Q: How does an antibody grip a site where long, positively charged side chains mix with prolines, cysteines and aromatic rings? That is the problem posed by this DUF951 domain-containing protein from Bacillota.

The target sequence is: MKQEYTVGDIVETKKPHPCGSREWEITRTGADYKIKCQGCGRIVMLSYPDFIRRVKRITKKNGQA

The starting antibody Fv is: VH: EVQLVQSGAEVKKPGESLKISCKGSGYTSTDYFIGWVRQMPGEGLEWLGIIFVETSWTKYSPSFQGQVTISVDKSINTAYLHWSSLKASDTAMYFCARIDYDDDDDDGFTYKTDPWGQGTLVTVSS VL: EIQMTQSPSTLSASVGDRVTITCRASQSIDDYLAWYQQKPGKAPKLLIYKASTLQSGVPSRFSASGSGTEFTLTISGLQPDDFATYYCQQLYGGPWAFGQGTKVEIK

A model of the two together, with the target as the first chain:
């Protein structure tokens, strides 16, 4: 079953950002993803394959009650 | 050409305040870090801390926490290192460096520290 | 915080020699490792980033390898311009740390 990623999801990456955080908010999906570091606020744009290689898991789904 | 130009050498006495600067040119983005590095006479390199220019998020090395203040004025691409009260042990060369993200790297979160400022010699003596 | 240990502290060599400098991290830093060259009174110069990637403009006689906790910098065919102090540095997490440096001297 495919894992679906939506804008507003928080994901954990396999490697830390140099600021020490591993958590990122997805701010754009599609052929290119934008993710925002939850530590320092840096926004990174990744191709979909690069995003998938880096993501370990979703830690919070957008719209989750 | 991306460059960092630091303020000139300083000769100060213990107890005086000091603010040295690191001005960037050749780019307009604020999406990068500036780090400050100390080199005491005849010694190696040690990070003081880093600042993310866009947000002013700052992290200090533990041994420098509370000893100096790192700040940035992103409107003029200038970072600062500030002492409220200098000590003789602050005598050192101070470098700034730009830490940038390599967007073209398929392996992800790659940072490199380039360029460096030319250094600012601070001498604190009675 | 992550500690970086370089060896040797000082290395004597001749022009044309092959030299190897080792850097060890106190915990895994994946490939978040850079190498720098510094000459007296000058800013450090980036040689290698991401453990093994050569910075643009750096001569190909410089190479590096490693990941995790053990890293090496190699200079194949030492030149007069290469007599300097070399530092490794981890970028895995803040605060970042340098090794204590390796001075490469004329034998």
């Amino acid at each position: 079953m495919k894992q679906e990623y939506t804008v507003g999801d928080i994901v954990e990456t396999k490697k830390p950002h140099p600021c020490g955080s591993r958590e990122w908010e997805i701010t754009r999906t599609g052929a290119d993803y934008k993710i925002k570091c939850q530590g320092c606020g840096r926004i990174v744009m990744l191709s979909y394959p690069d995003f998938i290689r880096r993501v370990k898991r979703i830690t919070k789904k957008n719209g989750q009650a | 050409e991306v460059q960092l130009v630091q303020s000139g050498a300083e000769v100060k006495k213990p107890g005086e305040s000091l603010k040295i600067s690191c001005k960037g040119s050749g780019y307009t983005s604020t999406d990068y870090f500036i780090g400050w590095v100390r080199q005491m006479p005849g010694e190696g390199l040690e990070w003081l801390g880093i600042i993310f220019v866009e947000t002013s998020w700052t992290k200090y090395s533990p041994s420098f926490q509370g000893q100096v203040t790192i700040s940035v004025d992103k409107s003029i691409n200038t970072a600062y290192l500030h002492w409220s009260s200098l000590k003789a042990s602050d005598t050192a060369m101070y470098f700034c460096a730009r830490i940038d993200y390599d967007d073209d790297d398929d392996d992800g979160f790659t940072y490199k520290t380039d360029p460096w400022g030319q250094g600012t010699l601070v001498t604190v003596s009675s | 915080e992550i500690q970086m240990t370089q060896s040797p502290s000082t290395l004597s060599a001749s022009v044309g020699d092959r030299v190897t400098i080792t850097c060890r991290a106190s915990q895994s830093i994946d490939d978040y490792l850079a190498w720098y060259q510094q000459k007296p009174g000058k800013a450090p110069k980036l040689l290698i980033y991401k453990a093994s990637t050569l910075q643009s403009g750096v001569p190909s006689r410089f190479s590096a390898s490693g990941s995790g906790t053990e890293f090496t910098l190699t200079i194949s065919g030492l030149q007069p311009d290469d007599f300097a102090t070399y530092y490794c540095q981890q970028l895995y997490g803040g605060p970042w740390a340098f090794g204590q440096g390796t001075k490469v001297e004329i034998k």

A: Charged groups need water or polar partners, while rings and the hydrocarbon stems of lysine and arginine offer surfaces to pack against. All structures and binding effects here are inferred by computation, not observed. Binder residues are marked heavy or light and numbered sequentially along each chain, not by an antibody scheme; other residues are the target's. Each variant is built on and compared with the template, the best design so far.

Q: What does heavy Y101W/G108R, in CDR-H3, do?

A: It is predicted to impair binding. In the template, heavy Y101 rests against target R42 and heavy G108 grazes R54. The variant has no reliable modelled pose, so contacts cannot explain the loss or assign it to either substitution.

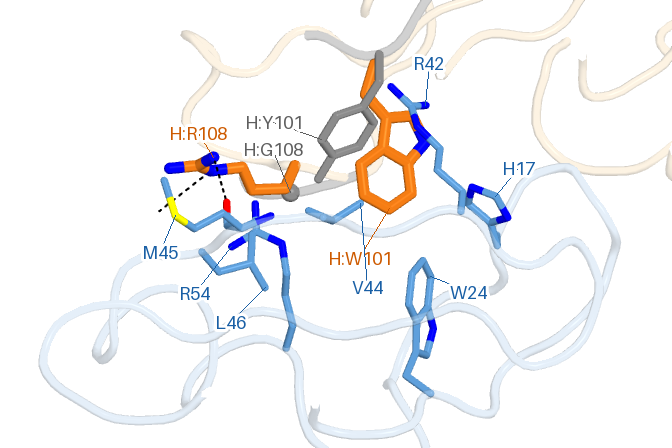
Heavy Y101W/G108R near target H17, R42 and R54, with old side chains gray, new ones orange and target residues blue. The close-ups each come from a single predicted structure, whose polar contacts are dashed; the discussion ignores those that don't recur across predictions.

Q: And heavy F109W/Y111F, in the same loop?

A: Predicted affinity rises, and this becomes the template. Heavy F109 lies against target T13, W24 and R54. The larger tryptophan keeps W24 and R54, reaches K15, P16, H17 and V44, and hydrogen-bonds to the K15 backbone, which a phenyl ring cannot do. Heavy F111 still covers H17 and P18 but gives up the tyrosine's hydrogen bonds to H17 and R42 and its packing against R42. Nearby, heavy D107 gains a salt bridge with K15, and the heavy D106 backbone bonds to R53. The indole's reach may matter, but neither substitution is isolated.

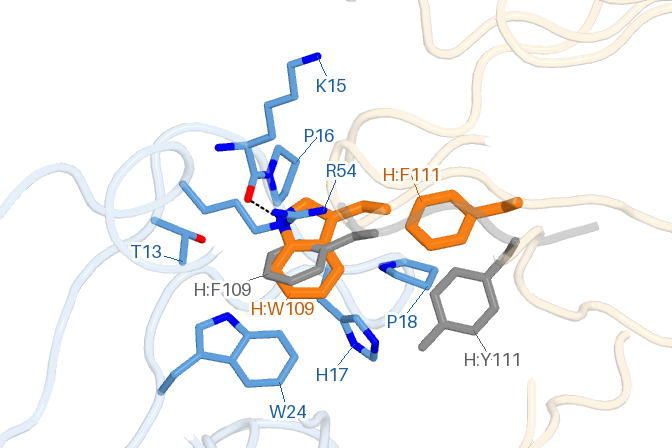
Heavy F109W/Y111F with target K15, P16, H17, P18, W24 and R54.

Q: What about heavy D106G, also in CDR-H3?

A: It is predicted to be harmless, with no gain, so the template stays. The hydrogen bond to target R53 uses the binder's backbone, which glycine also supplies. Heavy W109 loses contact with K15 and P16 at no evident cost.

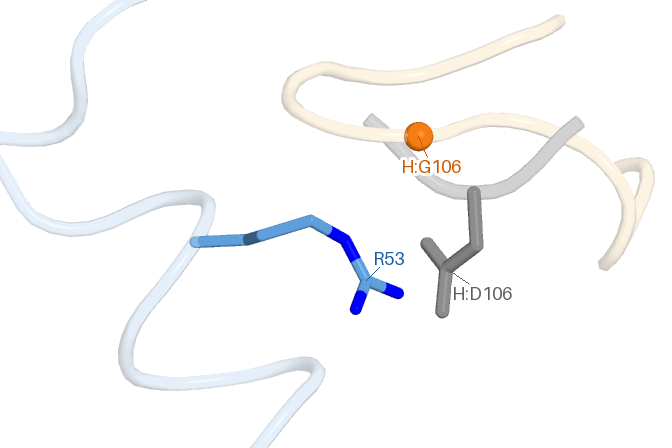
Heavy D106G beside target R53, with the old binder laid onto the new pose.

Q: How does heavy Y101E fare with light W96E, in CDR-L3?

A: Predicted affinity falls sharply. Heavy E101 trades packing and a hydrogen bond at target R42 for a salt bridge, while light E96 hardly reaches P18, which the tryptophan covers. Heavy W109 also loses its hold on K15 and P16. The charge pair, even with new packing by heavy I99 and light Y92, apparently cannot replace the lost aromatic contacts.

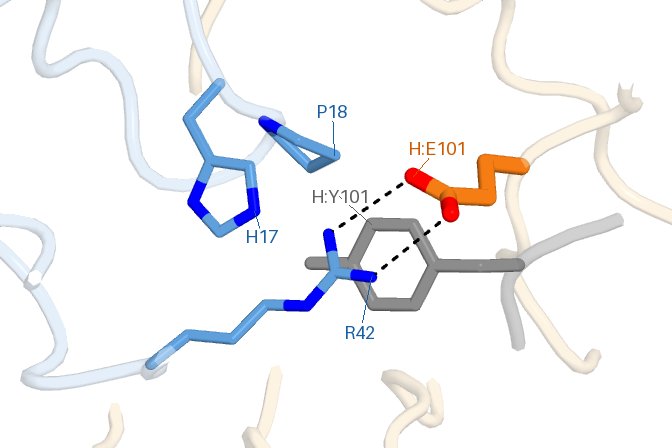
Heavy Y101E with target H17, P18 and R42.

Q: What happens with light Y92V, in CDR-L3?

A: It is predicted to be harmful. The tyrosine lies against target P16 and hydrogen-bonds to R22. Valine, short and without a hydroxyl, seems unable to do either job well, and heavy W109 loses its P16 contact too.

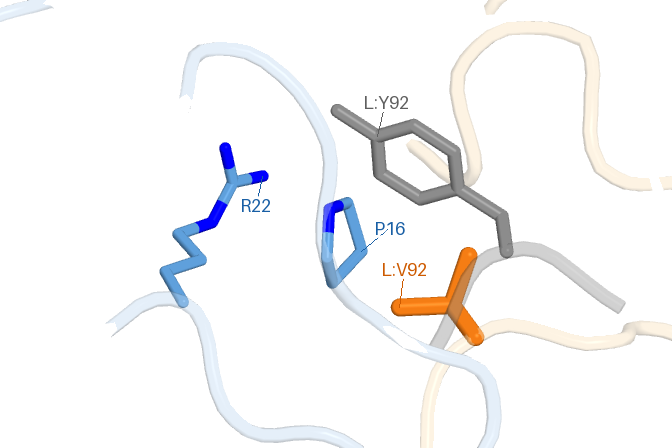
Light Y92V with target P16 and R22.

Q: And heavy F33A/Y101F/G108R with light D31Y, spanning CDR-H1, CDR-H3 and CDR-L1?

A: This is predicted to impair binding severely. In the template, heavy F33 covers target H17, P18 and C40, heavy Y101 hydrogen-bonds to R42, heavy G108 sits near R54, and light D31 pairs with K15. Removing a ring, a hydroxyl and a negative charge while adding arginine could all hurt, but the variant's pose is too uncertain to say which does.

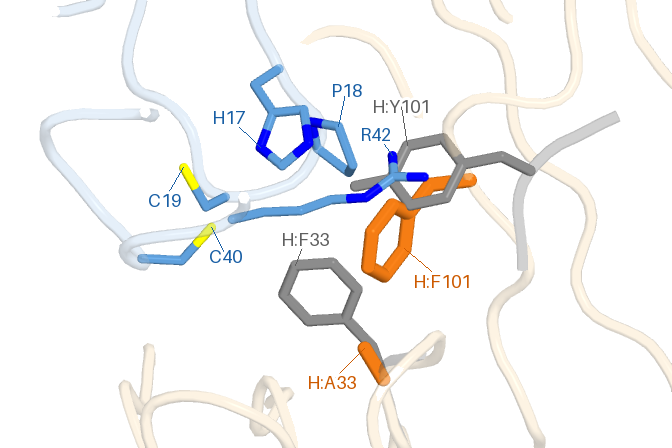
Heavy F33A/Y101F with target H17, P18, C40 and R42, the variant laid onto the earlier design's pose.

Q: What does heavy T55S do in CDR-H2?

A: Predicted affinity falls. Threonine hydrogen-bonds to the backbone of target C40, whereas serine only brushes that residue, and the salt bridge from light D31 to K15 also disappears. Both side chains carry a hydroxyl, so threonine's methyl may be what holds it in position.

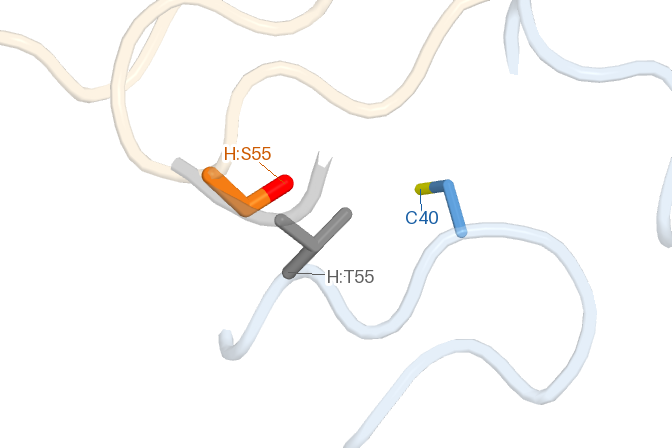
Heavy T55S beside target C40.

Q: How about heavy W109E?

A: It is predicted to be very harmful. Glutamate forms salt bridges with target R42 and R54 but abandons the K15 backbone bond and the packing against K15, P16, H17, W24 and V44. Light D31 and light Y32 lose their polar links to K15 and P16 as well. This spot seems to need a broad ring more than a complementary charge.

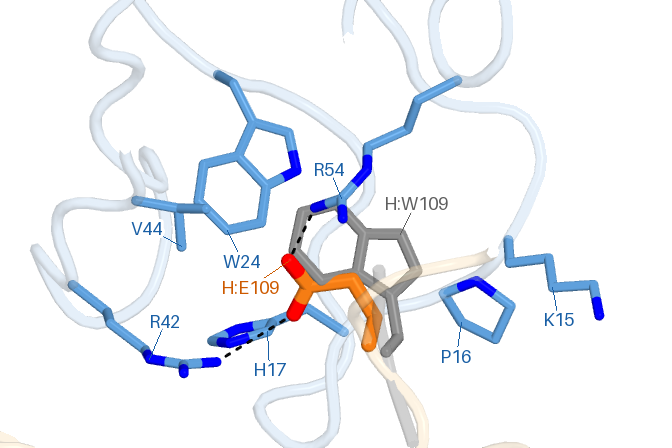
Heavy W109E with target K15, H17, W24, R42 and R54.

Q: And heavy Y101I?

A: It is predicted to improve binding and is carried forward. Isoleucine gives up the hydrogen bond to target R42 but packs against both R42 and P18. Heavy D103 now meets V44, while heavy W109 lets go of V44 and K15's side chain. A compact, branched hydrocarbon plausibly fits better between the proline and the arginine.

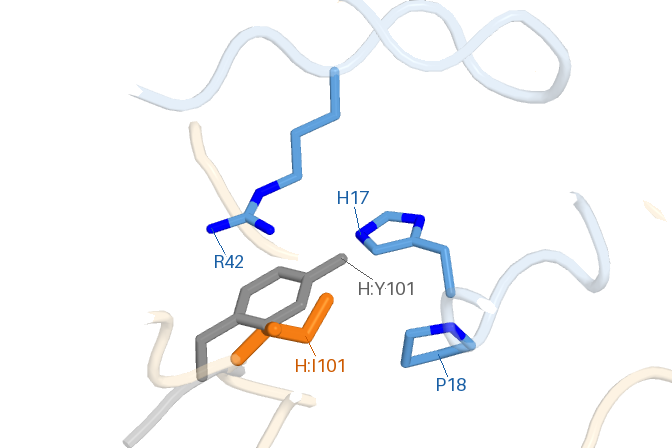
Heavy Y101I with target H17, P18 and R42.

Q: What comes of heavy D31G/D104E with light Y92H/G93R, across CDR-H1, CDR-H3 and CDR-L3?

A: Predicted affinity falls steeply. Heavy G31 cannot keep the aspartate's salt bridge to target R42, and light H92 loses the R22 hydrogen bond and most contact with P16. Light Y32 also loses its bond to the P16 backbone. Heavy position 104 and light position 93 have little or no target contact before or after, making them less likely causes, though nothing is isolated.

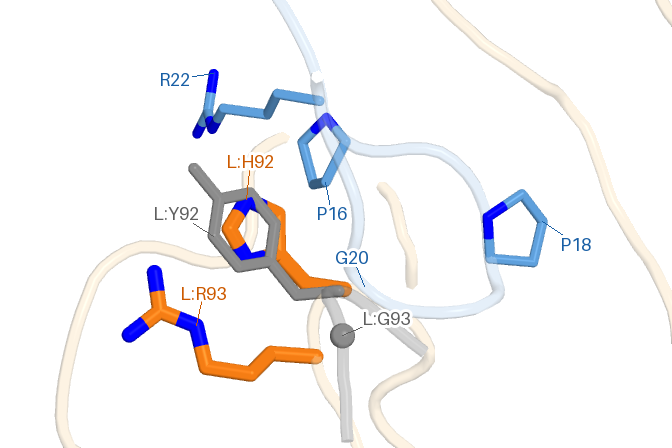
Light Y92H/G93R with target P16, P18, G20 and R22.

Q: What about light Y32I, in CDR-L1?

A: It is predicted to impair binding. Tyrosine lies across target K15 and P16 and hydrogen-bonds to the P16 backbone, while isoleucine merely skims both residues. A flat ring probably suits this surface better, and a new contact between heavy F33 and P18 does not compensate.

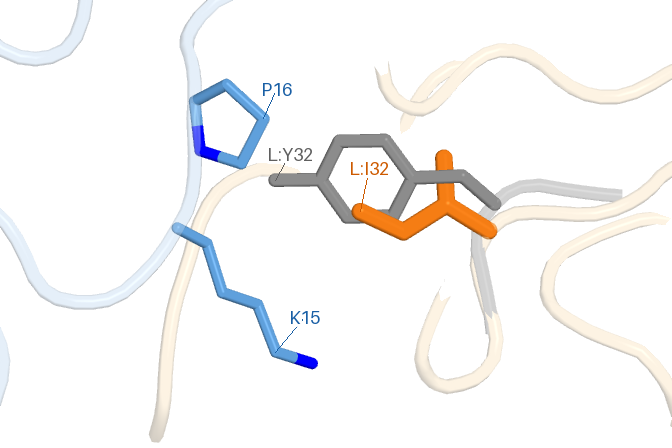
Light Y32I with target K15 and P16.

Q: And heavy W57T/D106Y, in CDR-H2 and CDR-H3?

A: Predicted affinity is about unchanged, so the template stays. Heavy W57 spans target C19, G39 and C40 and bonds to the G39 backbone. Threonine touches only C40, bonding to its backbone, but heavy K59 takes over at C19 and G39. Heavy Y106 keeps the backbone bond to R53 and adds packing there, while light Y32 loses its P16 hydrogen bond. Gains and losses may cancel.

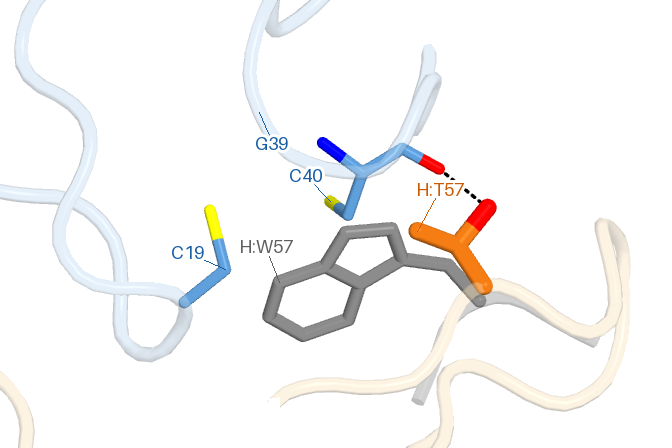
Heavy W57T with target C19, G39 and C40.

Q: How does heavy Y32H/D106G fare with light Y32F/P95N?

A: The combination is predicted to be helpful and becomes the template. Light F32 keeps the packing against target K15 and P16 without the hydrogen bond, suggesting that the ring is what isoleucine lacks there. The backbone bond at heavy position 106 moves from R53 to R54. Heavy position 32, in CDR-H1, and light position 95, in CDR-L3, make no lasting target contact before or after. The contacts do not explain the gain, and no single substitution can take credit.

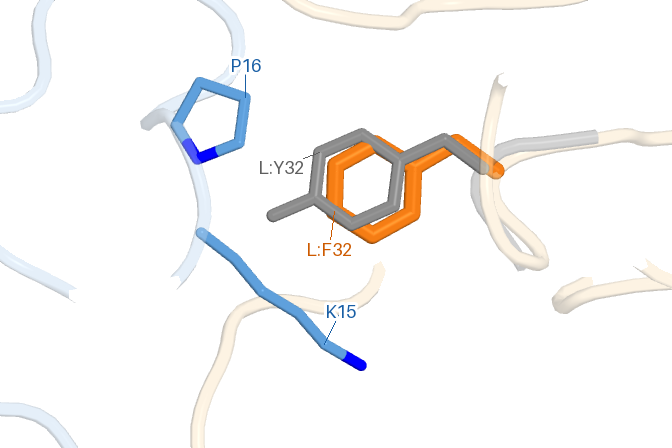
Light Y32F with target K15 and P16.

Q: What does heavy F33Y with light W96Y do?

A: Predicted affinity falls. Heavy F33 packs against target H17 and C19; tyrosine hydrogen-bonds to H17 instead and lies against P18 and C19. Light Y96 turns a glancing P18 contact into a hydrogen bond to its backbone, and light K50 comes near the like-charged K15. The new bonds may not repay the cost of taking hydroxyls out of water.

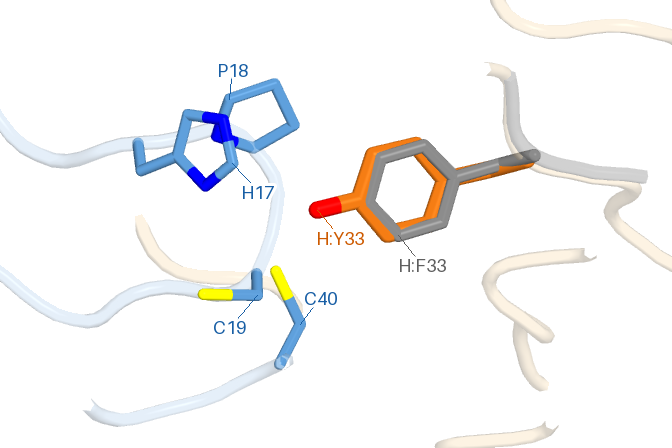
Heavy F33Y with target H17, P18, C19 and C40.

Q: And heavy F33Y/K112T?

A: This pair is predicted to be harmful. Heavy Y33 leaves target H17 and C19 for P18, while heavy D31 adds packing against R42. Heavy position 112, in CDR-H3, has no stable target contact with either side chain, so suspicion falls on the tyrosine.

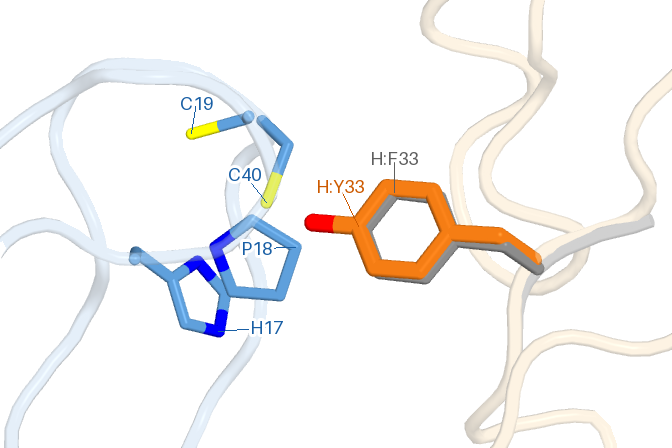
Heavy F33Y beside target H17, P18, C19 and C40.

Q: What about heavy F33Y alone?

A: It too is predicted to impair binding, which isolates the effect. The ring again exchanges target H17 and C19 for P18, and heavy W109 loses T13 and P16 while gaining a bond to the K15 backbone. The hydroxyl appears to displace the ring from H17 in each variant carrying it.

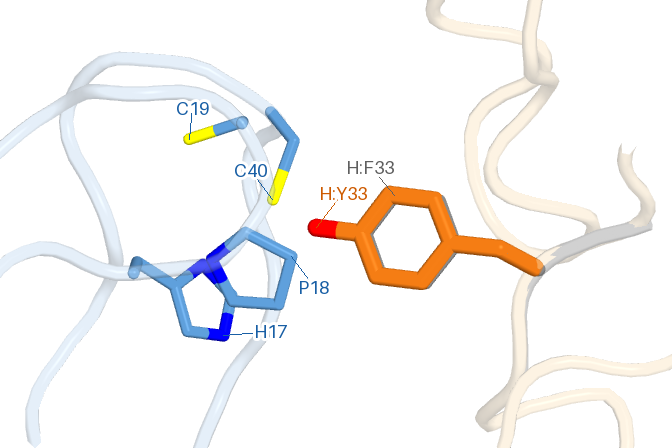
Heavy F33Y among target H17, P18, C19 and C40.

Q: How does heavy T55I/W57L fare?

A: It is predicted to be strongly harmful. Isoleucine lacks the hydroxyl that bonds to the target C40 backbone and loses G41, while leucine gives up C19 and G39. Both now touch only C40, and new contacts from heavy I101 to R42 and light D30 to K15 do not rescue the variant. Hydrophobic bulk alone seems insufficient along this loop.

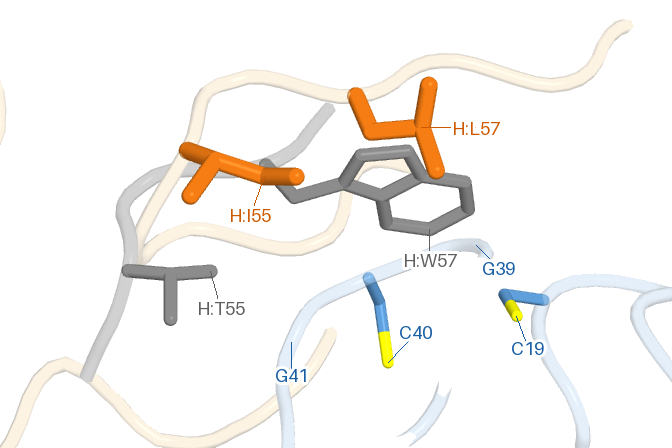
Heavy T55I/W57L with target C19, G39, C40 and G41.

Q: Which design comes out best overall?

A: The one carrying heavy Y32H/Y101I/D106G/F109W/Y111F and light Y32F/P95N. It is predicted to bind far better than the start, and its interface is modelled with confidence.

Its sequence is: VH: EVQLVQSGAEVKKPGESLKISCKGSGYTSTDHFIGWVRQMPGEGLEWLGIIFVETSWTKYSPSFQGQVTISVDKSINTAYLHWSSLKASDTAMYFCARIDIDDDDGDGWTFKTDPWGQGTLVTVSS VL: EIQMTQSPSTLSASVGDRVTITCRASQSIDDFLAWYQQKPGKAPKLLIYKASTLQSGVPSRFSASGSGTEFTLTISGLQPDDFATYYCQQLYGGNWAFGQGTKVEIK

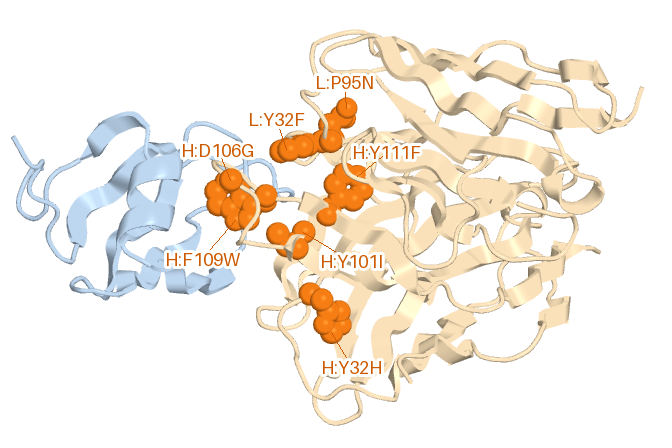
The final complex, with the target pale blue, the binder pale orange and side chains that differ from the start as orange spheres.

Q: So what does this target want from a binder?

A: The predictions favor well-fitted nonpolar side chains over the target loop from K15 to C19. That means tryptophan at heavy 109, also reaching W24 and R54, isoleucine at heavy 101 against P18 and R42, phenylalanine at heavy 33, and an aromatic ring at light 32. They also favor specific polar anchors: heavy T55 at the C40 backbone, and light Y92 bonding to R22 while covering P16. Heavy D31, D103 and D107 supply modelled salt bridges to target R42 or K15, though none is tested alone. Heavy 106 is tolerant, probably because it works through its backbone, and heavy W57 can give way to threonine in at least one combination.

The predictions disfavor trading interface rings for glutamate merely because the site is basic, shrinking light 32 or light 92 to aliphatic side chains, adding a hydroxyl at heavy 33, and making heavy 55 and 57 both aliphatic. Here a new salt bridge or hydrogen bond is generally not expected to make up for lost packing.